User: How does this nanobody sit on its target, the cytolethal distending toxin subunit Cc-CdtC?

Target: MKKFFILLFALLSFLKAEPSLDELADFTPMFAIRSLETGISLSPFRKTSKRLEDQNWFLKEIVANDELKARDMHAKDLPFGYVQFISPRGDDICLAVLSEKSFGTKSCKQDLQDGTMQTIFSIIPMTNGSIQIRSLTNGGNQCMSTFPDSSIAIENRFGLGEYLLDRSIVTVLSKLFFFSPAIIEASAIY

Starting design: QLQLVESGGGLVQPGGSLRLSCEASGFTVSKNLMGWYRQAPGKQRELVAFISWSGGTFYADSVKGRFTISRDNAKNTVYLQMNSLRPEDTAIYYCAASVTDGYRAKLYWGKGTPVTVSS

Computed backbone of the complex, before any changes:
């Protein structure tokens, strides 16, 4: 009885090639992030990839520990937690703030280890059902924003603006976003 | 070629001060996330301070009020002014930059400059 049970455990170990439950539990279905102002999807890959799927993201929740909260000037006031946006191009390819006027990608794991927090965001629900996407890179005082100039190539239309503390202010459309179904087989908005 | 060259480390008594310098080449410090890390013997490398492209700063709790990060854009240089130094500040101090190549960011490191605080 015990010897058979031990053999069964050994066999099950050989058959286990699946990710851990922590890895599976942290992922969402795929989705697009769109500007409320323009309808344009937030992606560094819009012009550089033939795959429409590359304009989408998975969301991974980040466990809020004391170190992470110490980096956020709004941690005491905002109970919304922290996330990374993971590209379908790879599970270690995260949306990253590169500068005030530029975004791209960075290793999800490396950013968590090195503490630059270029890939860590807080999603702030607004009273009209839109969101602000608040960046931790500068201590949580900036959020994702569109630029007013439409003459630039579409992949450079996003950057950072000042975070709006009052969640009832829903008239600054450049700082407001929404989640939409994934872009798979439909034409992307340019 | 991208380079980060630290200087200004050395031996100092408790309560003393040092100013570390990091001269960058191959990229512009004012357009990138710049920081200082330190690694004491037998410990993991830890973040000390950051300065962002907008001039915003962050400090680890252990150095807040004693250390100041700054930059000189004309010299393409980042500084760490370390005041009221303690024996626990003894470490190798590394300059670091998050620099983009196209759409990807990567953290680049200097060789480090040793700081020893002892009587």
């Amino acid at each position: 009885m015990k010897k058979f049970f031990i053999l069964l455990f050994a066999l099950l170990s050989f058959l286990k090639a699946e990710p851990s439950l922590d890895e599976l539990a942290d992922f969402t279905p795929m989705f697009a992030i769109r500007s409320l102002e323009t309808g344009i999807s937030l992606s560094p890959f819009r012009k550089t990839s033939k795959r429409l799927e590359d304009q989408n993201w998975f969301l991974k929740e980040i466990v809020a520990n004391d170190e992470l909260k110490a980096r956020d000037m709004h941690a005491k006031d905002l109970p919304f937690g922290y996330v990374q946006f993971i590209s379908p191009r790879g599970d270690d390819i995260c949306l990253a703030v590169l500068s005030e006027k530029s975004f791209g990608t960075k290793s999800c794991k490396q950013d968590l280890q090195d503490g630059t927090m270029q890939t860590i965001f807080s999603i702030i629900p607004m009273t009209n059902g839109s969101i602000q996407i608040r960046s931790l890179t500068n201590g949580g005082n900036q959020c994702m924003s569109t630029f007013p100039d439409s003459s630039i190539a579409i992949e450079n239309r996003f950057g950072l603006g000042e975070y709006l503390l009052d969640r009832s202010i829903v008239t600054v459309l450049s700082k407001l976003f929404f989640f939409s179904p994934a872009i798979i087989e439909a034409s992307a908005i340019y | 070629q991208l380079q980060l060259v630290e200087s200004g480390g050395g031996l100092v008594q408790p309560g003393g001060s040092l100013r570390l310098s990091c001269e960058a080449s191959g990229f512009t410090v004012s357009k990138n996330l710049m920081g200082w890390y330190r690694q004491a013997p037998g410990k993991q490398r830890e973040l000390v301070a950051f300065i962002s492209w907008s001039g915003g700063t962050f400090y680890a709790d252990s150095v807040k009020g004693r250390f100041t990060i700054s930059r000189d854009n004309a010299k393409n240089t980042v500084y760490l002014q370390m005041n009221s130094l303690r024996p626990e500040d003894t470490a190798i101090y590394y300059c670091a930059a998050s620099v983009t190549d196209g759409y990807r960011a990567k953290l680049y490191w200097g060789k480090g400059t040793p700081v020893t605080v002892s009587s």

Reply: The structures and binding changes here are computed predictions, not observations. Numbering runs sequentially along each chain, without an antibody scheme.

In the binder's CDR2, W53 lies across target V97 to E100 and T137, S52 hydrogen-bonds to target N138, and F58 meets target R71. In CDR3, Y103 and A105 pair their backbones with the target strand at T105, while S98 hydrogen-bonds to target Q118. Binder L33, Y37, F50 and L107 cover the target's D114 to Q118 stretch.

User: Is the F50->V variant worth pursuing for binding?

Reply: Not for binding, which is predicted to stay about the same. F50 in CDR2 rests against target T116, whereas the smaller valine finds no steady partner, so that contact seems to contribute little. The baseline, meaning the best design so far, keeps F50.

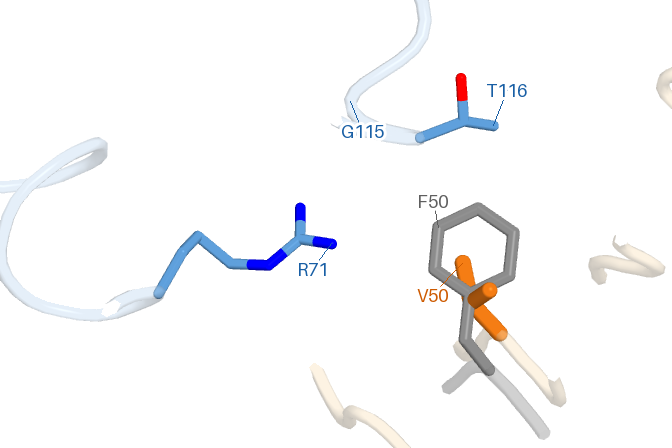
F50->V near target R71, G115 and T116, with the old side chain gray, the new one orange and target residues blue. Each close-up shows one of several predicted models, with close polar atoms joined by dashes; the description keeps to bonds found in a majority of the models.

User: How does W53->F/F58->N compare with the baseline?

Reply: It probably underperforms, and neither change is kept. The variant cannot be placed reliably on the target. Smaller side chains may cover less of the target's V97 to E100 patch and R71, but the cost cannot be assigned to either change.

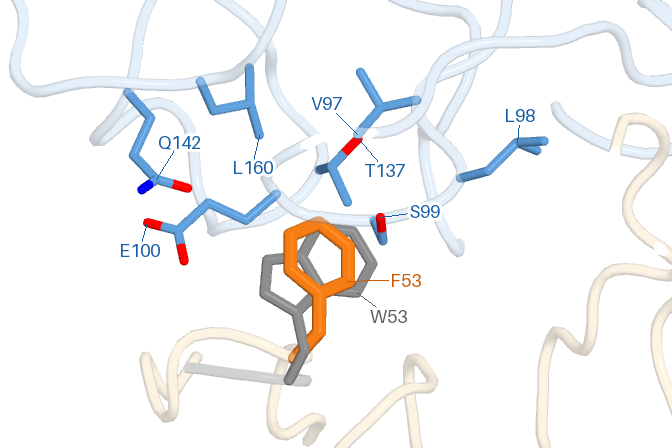
W53->F beside target V97 to E100 and T137.

User: Is A105->D a gain, a loss or neutral for binding?

Reply: A large predicted loss. Binder A105 sits against target K106 and pairs with the backbone of target T105. Aspartate yields no dependable pose. Despite the nearby lysine, a charged group may be hard to fit where two backbones come so close.

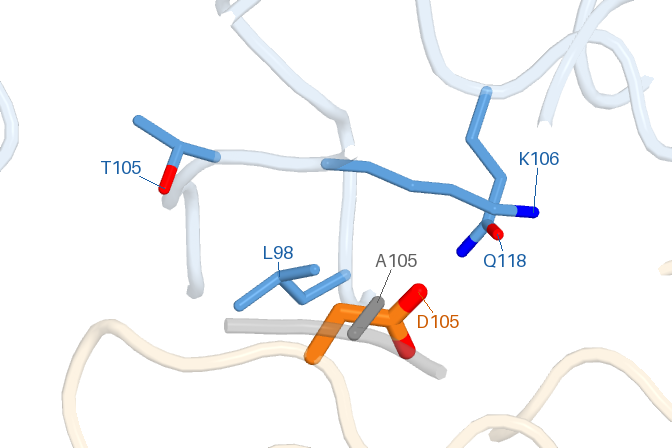
A105->D with target L98, T105, K106 and Q118.

User: Is complex formation favoured or disfavoured by A105->W?

Reply: Strongly disfavoured in the prediction, again with an uncertain pose. Since both an acid and a large aromatic fare badly, space beside the target strand is probably limited. Alanine stays.

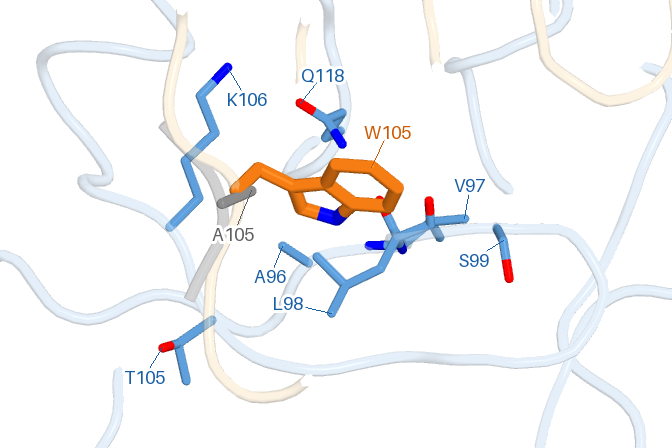
A105->W laid onto the earlier design's pose, near target L98, T105 and K106.

User: Is S52->H worth pursuing?

Reply: Yes, it is predicted to bind far better and becomes the baseline. Serine's hydrogen bond to target N138 gives way to a ring lying against target T137 and N138. Binder W53 gains a hydrogen bond to target E100, although it and binder L33 lose contact with T137. Fuller packing on this loop and the new bond plausibly outweigh those losses.

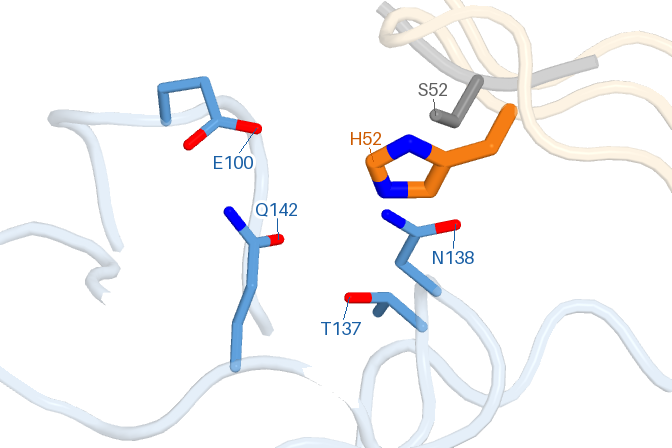
S52->H with target E100, T137, N138 and Q142.

User: Evaluate S98->G against that baseline.

Reply: It is expected to underperform by a wide margin. Glycine removes the CDR3 hydroxyl that bonds to target Q118 and may also loosen the backbone, though no trustworthy pose shows what follows. S98 stays.

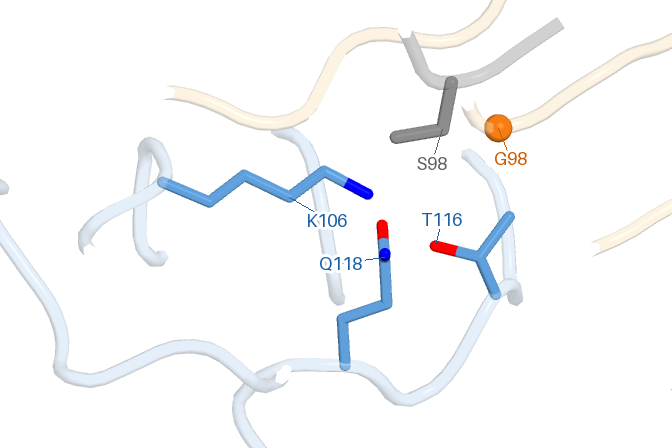
S98->G near target K106, T116 and Q118.

User: Label H52->Y as gain, loss or neutral.

Reply: A predicted loss, so H52 remains. Tyrosine still meets target T137 and N138, and binder F50 and W53 pick up contacts with target G115 and T137, respectively. However, W53 loses its hydrogen bond to target E100, suggesting that the larger ring disturbs its neighbour.

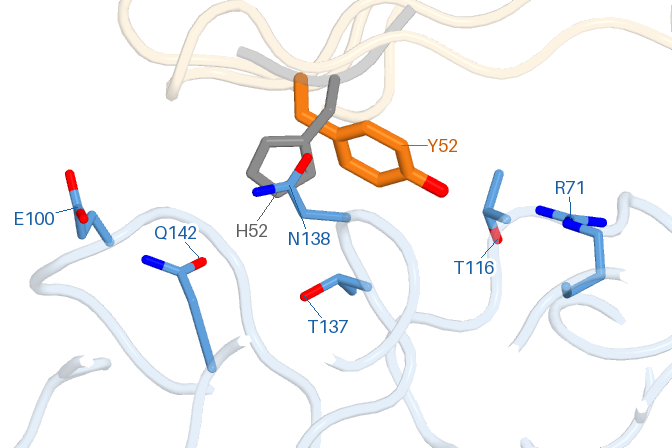
H52->Y with target E100, T137 and N138.

User: Does S98->D favour or disfavour the complex?

Reply: It strongly disfavours the modelled complex and is dropped. Serine's bond to target Q118 has no clear replacement, as the pose is unresolved. Aspartate is larger and charged, so it may crowd the site or be costly to bury.

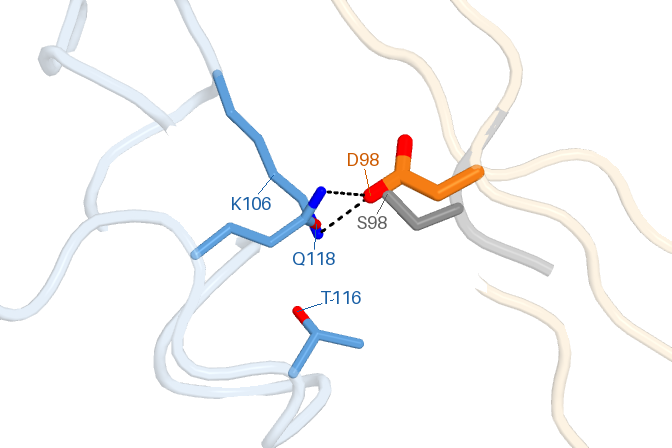
S98->D near target K106, T116 and Q118.

User: Is R104->E worth pursuing?

Reply: Yes, predicted binding improves, and E104 joins the baseline. This CDR3 position only grazes the target, at T105 with arginine and at L98 and T105 with glutamate. Binder L107 also gains contact with target Q110. Reversing the charge may suit nearby target K106, but the direct contacts do not explain the gain.

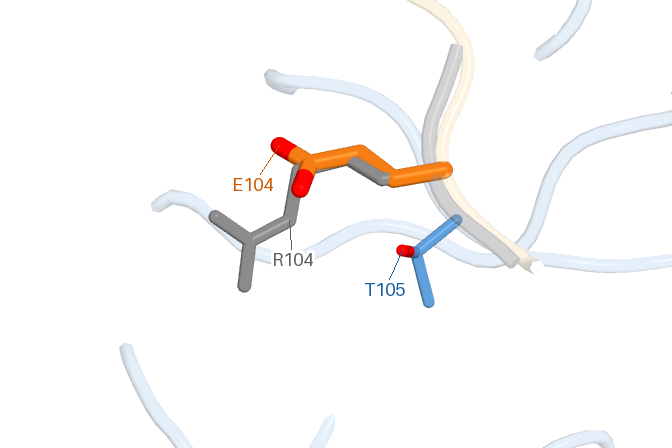
R104->E beside target T105.

User: Evaluate how L107->M affects the binder.

Reply: It probably outperforms the baseline and is carried forward. Leucine in CDR3 touches target Q110 and D114. Methionine keeps both and also reaches target K106 and T116, so its longer, flexible chain appears to fit this surface more fully.

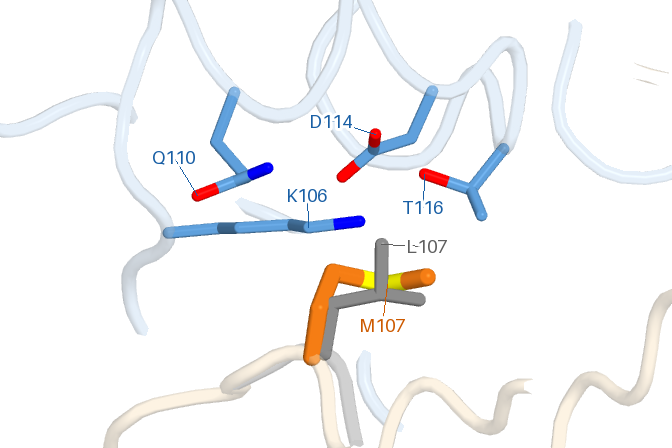
L107->M among target K106, Q110, D114 and T116.

User: Gain, loss or neutral for H52->S/F58->N?

Reply: A computed loss, leaving the baseline as it is. Serine hydrogen-bonds to target N138 in place of histidine's packing, and asparagine stays against target R71 while bonding to its backbone. Meanwhile, binder W53 and S54 lose their hydrogen bonds to target E100 and N138, respectively. This fits the earlier benefit of H52, though the share due to F58->N is unknown.

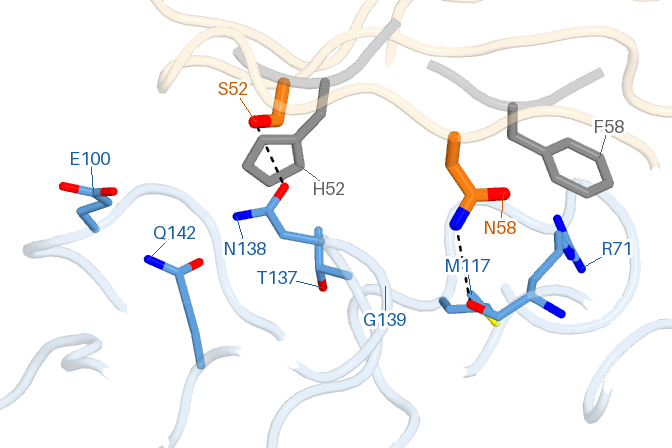
H52->S/F58->N with target R71, E100, T137 and N138.

User: Is complex formation favoured or disfavoured by W53->H?

Reply: Heavily disfavoured, as modelled. In this baseline, tryptophan spans target V97 to E100 and T137 and hydrogen-bonds to E100. Histidine touches only target S99, and binder S54 loses its bond to target N138. The smaller ring seems unable to span the patch, so W53 stays.

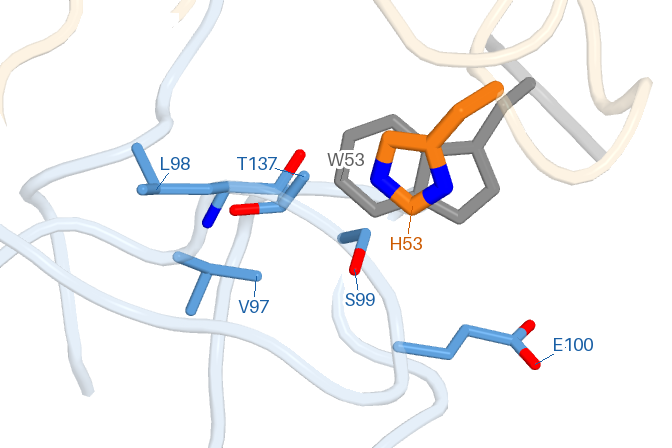
W53->H beside target V97 to E100 and T137.

User: Is the S54->K/G56->T variant worth pursuing?

Reply: Yes, it is expected to bind better, and both CDR2 changes enter the baseline. Lysine gives up serine's bond to target N138 and lies against target E100 and Q142, where its charge may complement the glutamate. Threonine now bonds to N138, which glycine only brushed. The pair may help by reaching further while keeping N138 engaged, but this step isolates neither change.

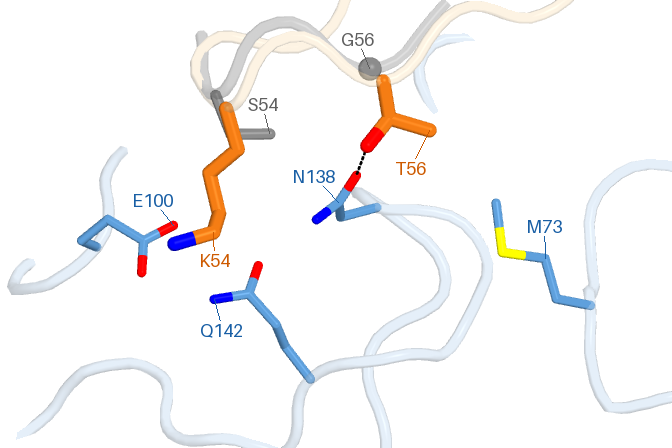
S54->K/G56->T with target M73, E100, N138 and Q142.

User: How does Y103->T compare with the baseline?

Reply: It probably matches it, so Y103 is retained. Both residues bond through their backbone to target T105, which needs no aromatic ring. The tyrosine's starting contacts with target P44 and T48 are already absent in this baseline.

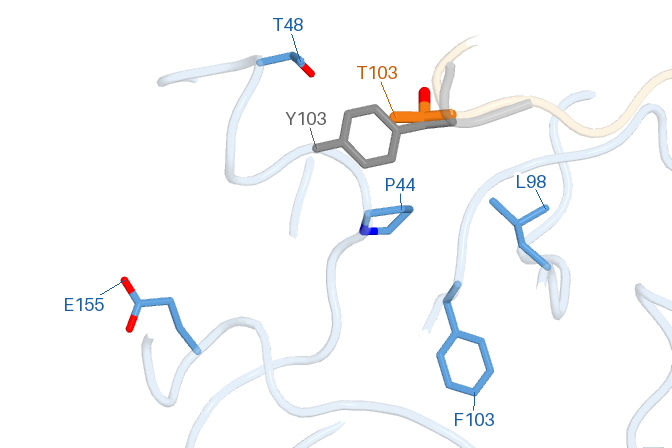
Y103->T near target P44, T48 and L98.

User: Label S98->N as gain, loss or neutral.

Reply: A large predicted loss. Asparagine still touches target Q118 but hydrogen-bonds to target D114 instead. Binder F50 gains contact with target R71, while binder L33 loses target T137. Together with glycine and aspartate, this suggests that the site needs serine's small size and its bond to Q118.

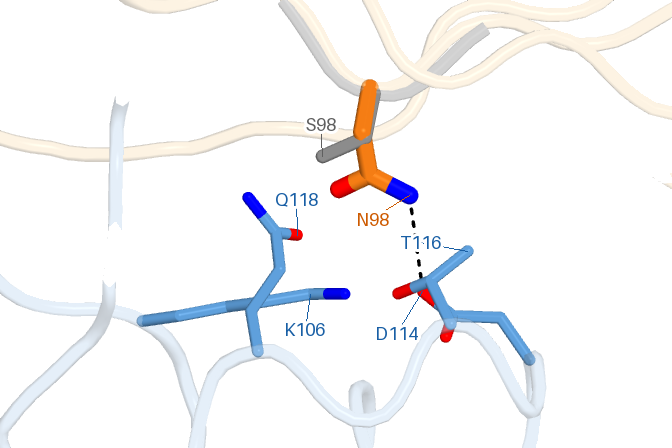
S98->N with target K106, D114, T116 and Q118.

User: Which design ranks best overall?

Reply: The one carrying S52->H/S54->K/G56->T/R104->E/L107->M, which is predicted to bind far better than the start and has a confidently modelled interface.

Its sequence: QLQLVESGGGLVQPGGSLRLSCEASGFTVSKNLMGWYRQAPGKQRELVAFIHWKGTTFYADSVKGRFTISRDNAKNTVYLQMNSLRPEDTAIYYCAASVTDGYEAKMYWGKGTPVTVSS

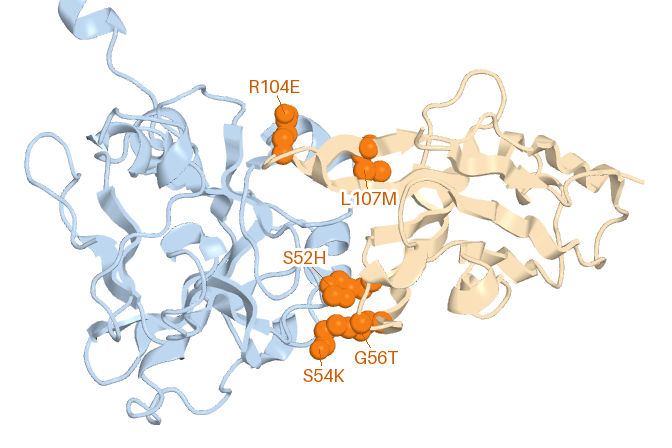
The whole final complex, with the target pale blue, the binder pale orange and side chains that differ from the start as orange spheres.

User: What does this target want from a binder?

Reply: In CDR2, the predictions favour a broad tryptophan at 53 across target V97 to E100, with histidine at 52 against target T137 and N138. As a pair, lysine at 54 near target E100 and threonine at 56 bonding to target N138 also help. In CDR3, they favour serine at 98 for target Q118, a small alanine at 105 beside the target strand, and flexible methionine at 107. Glutamate beats arginine at 104 for less clear reasons.

Binder positions 50 and 103 tolerate the smaller residues tried. The predictions argue against shrinking W53, replacing S98, putting serine or tyrosine at 52, or adding bulk or negative charge at 105.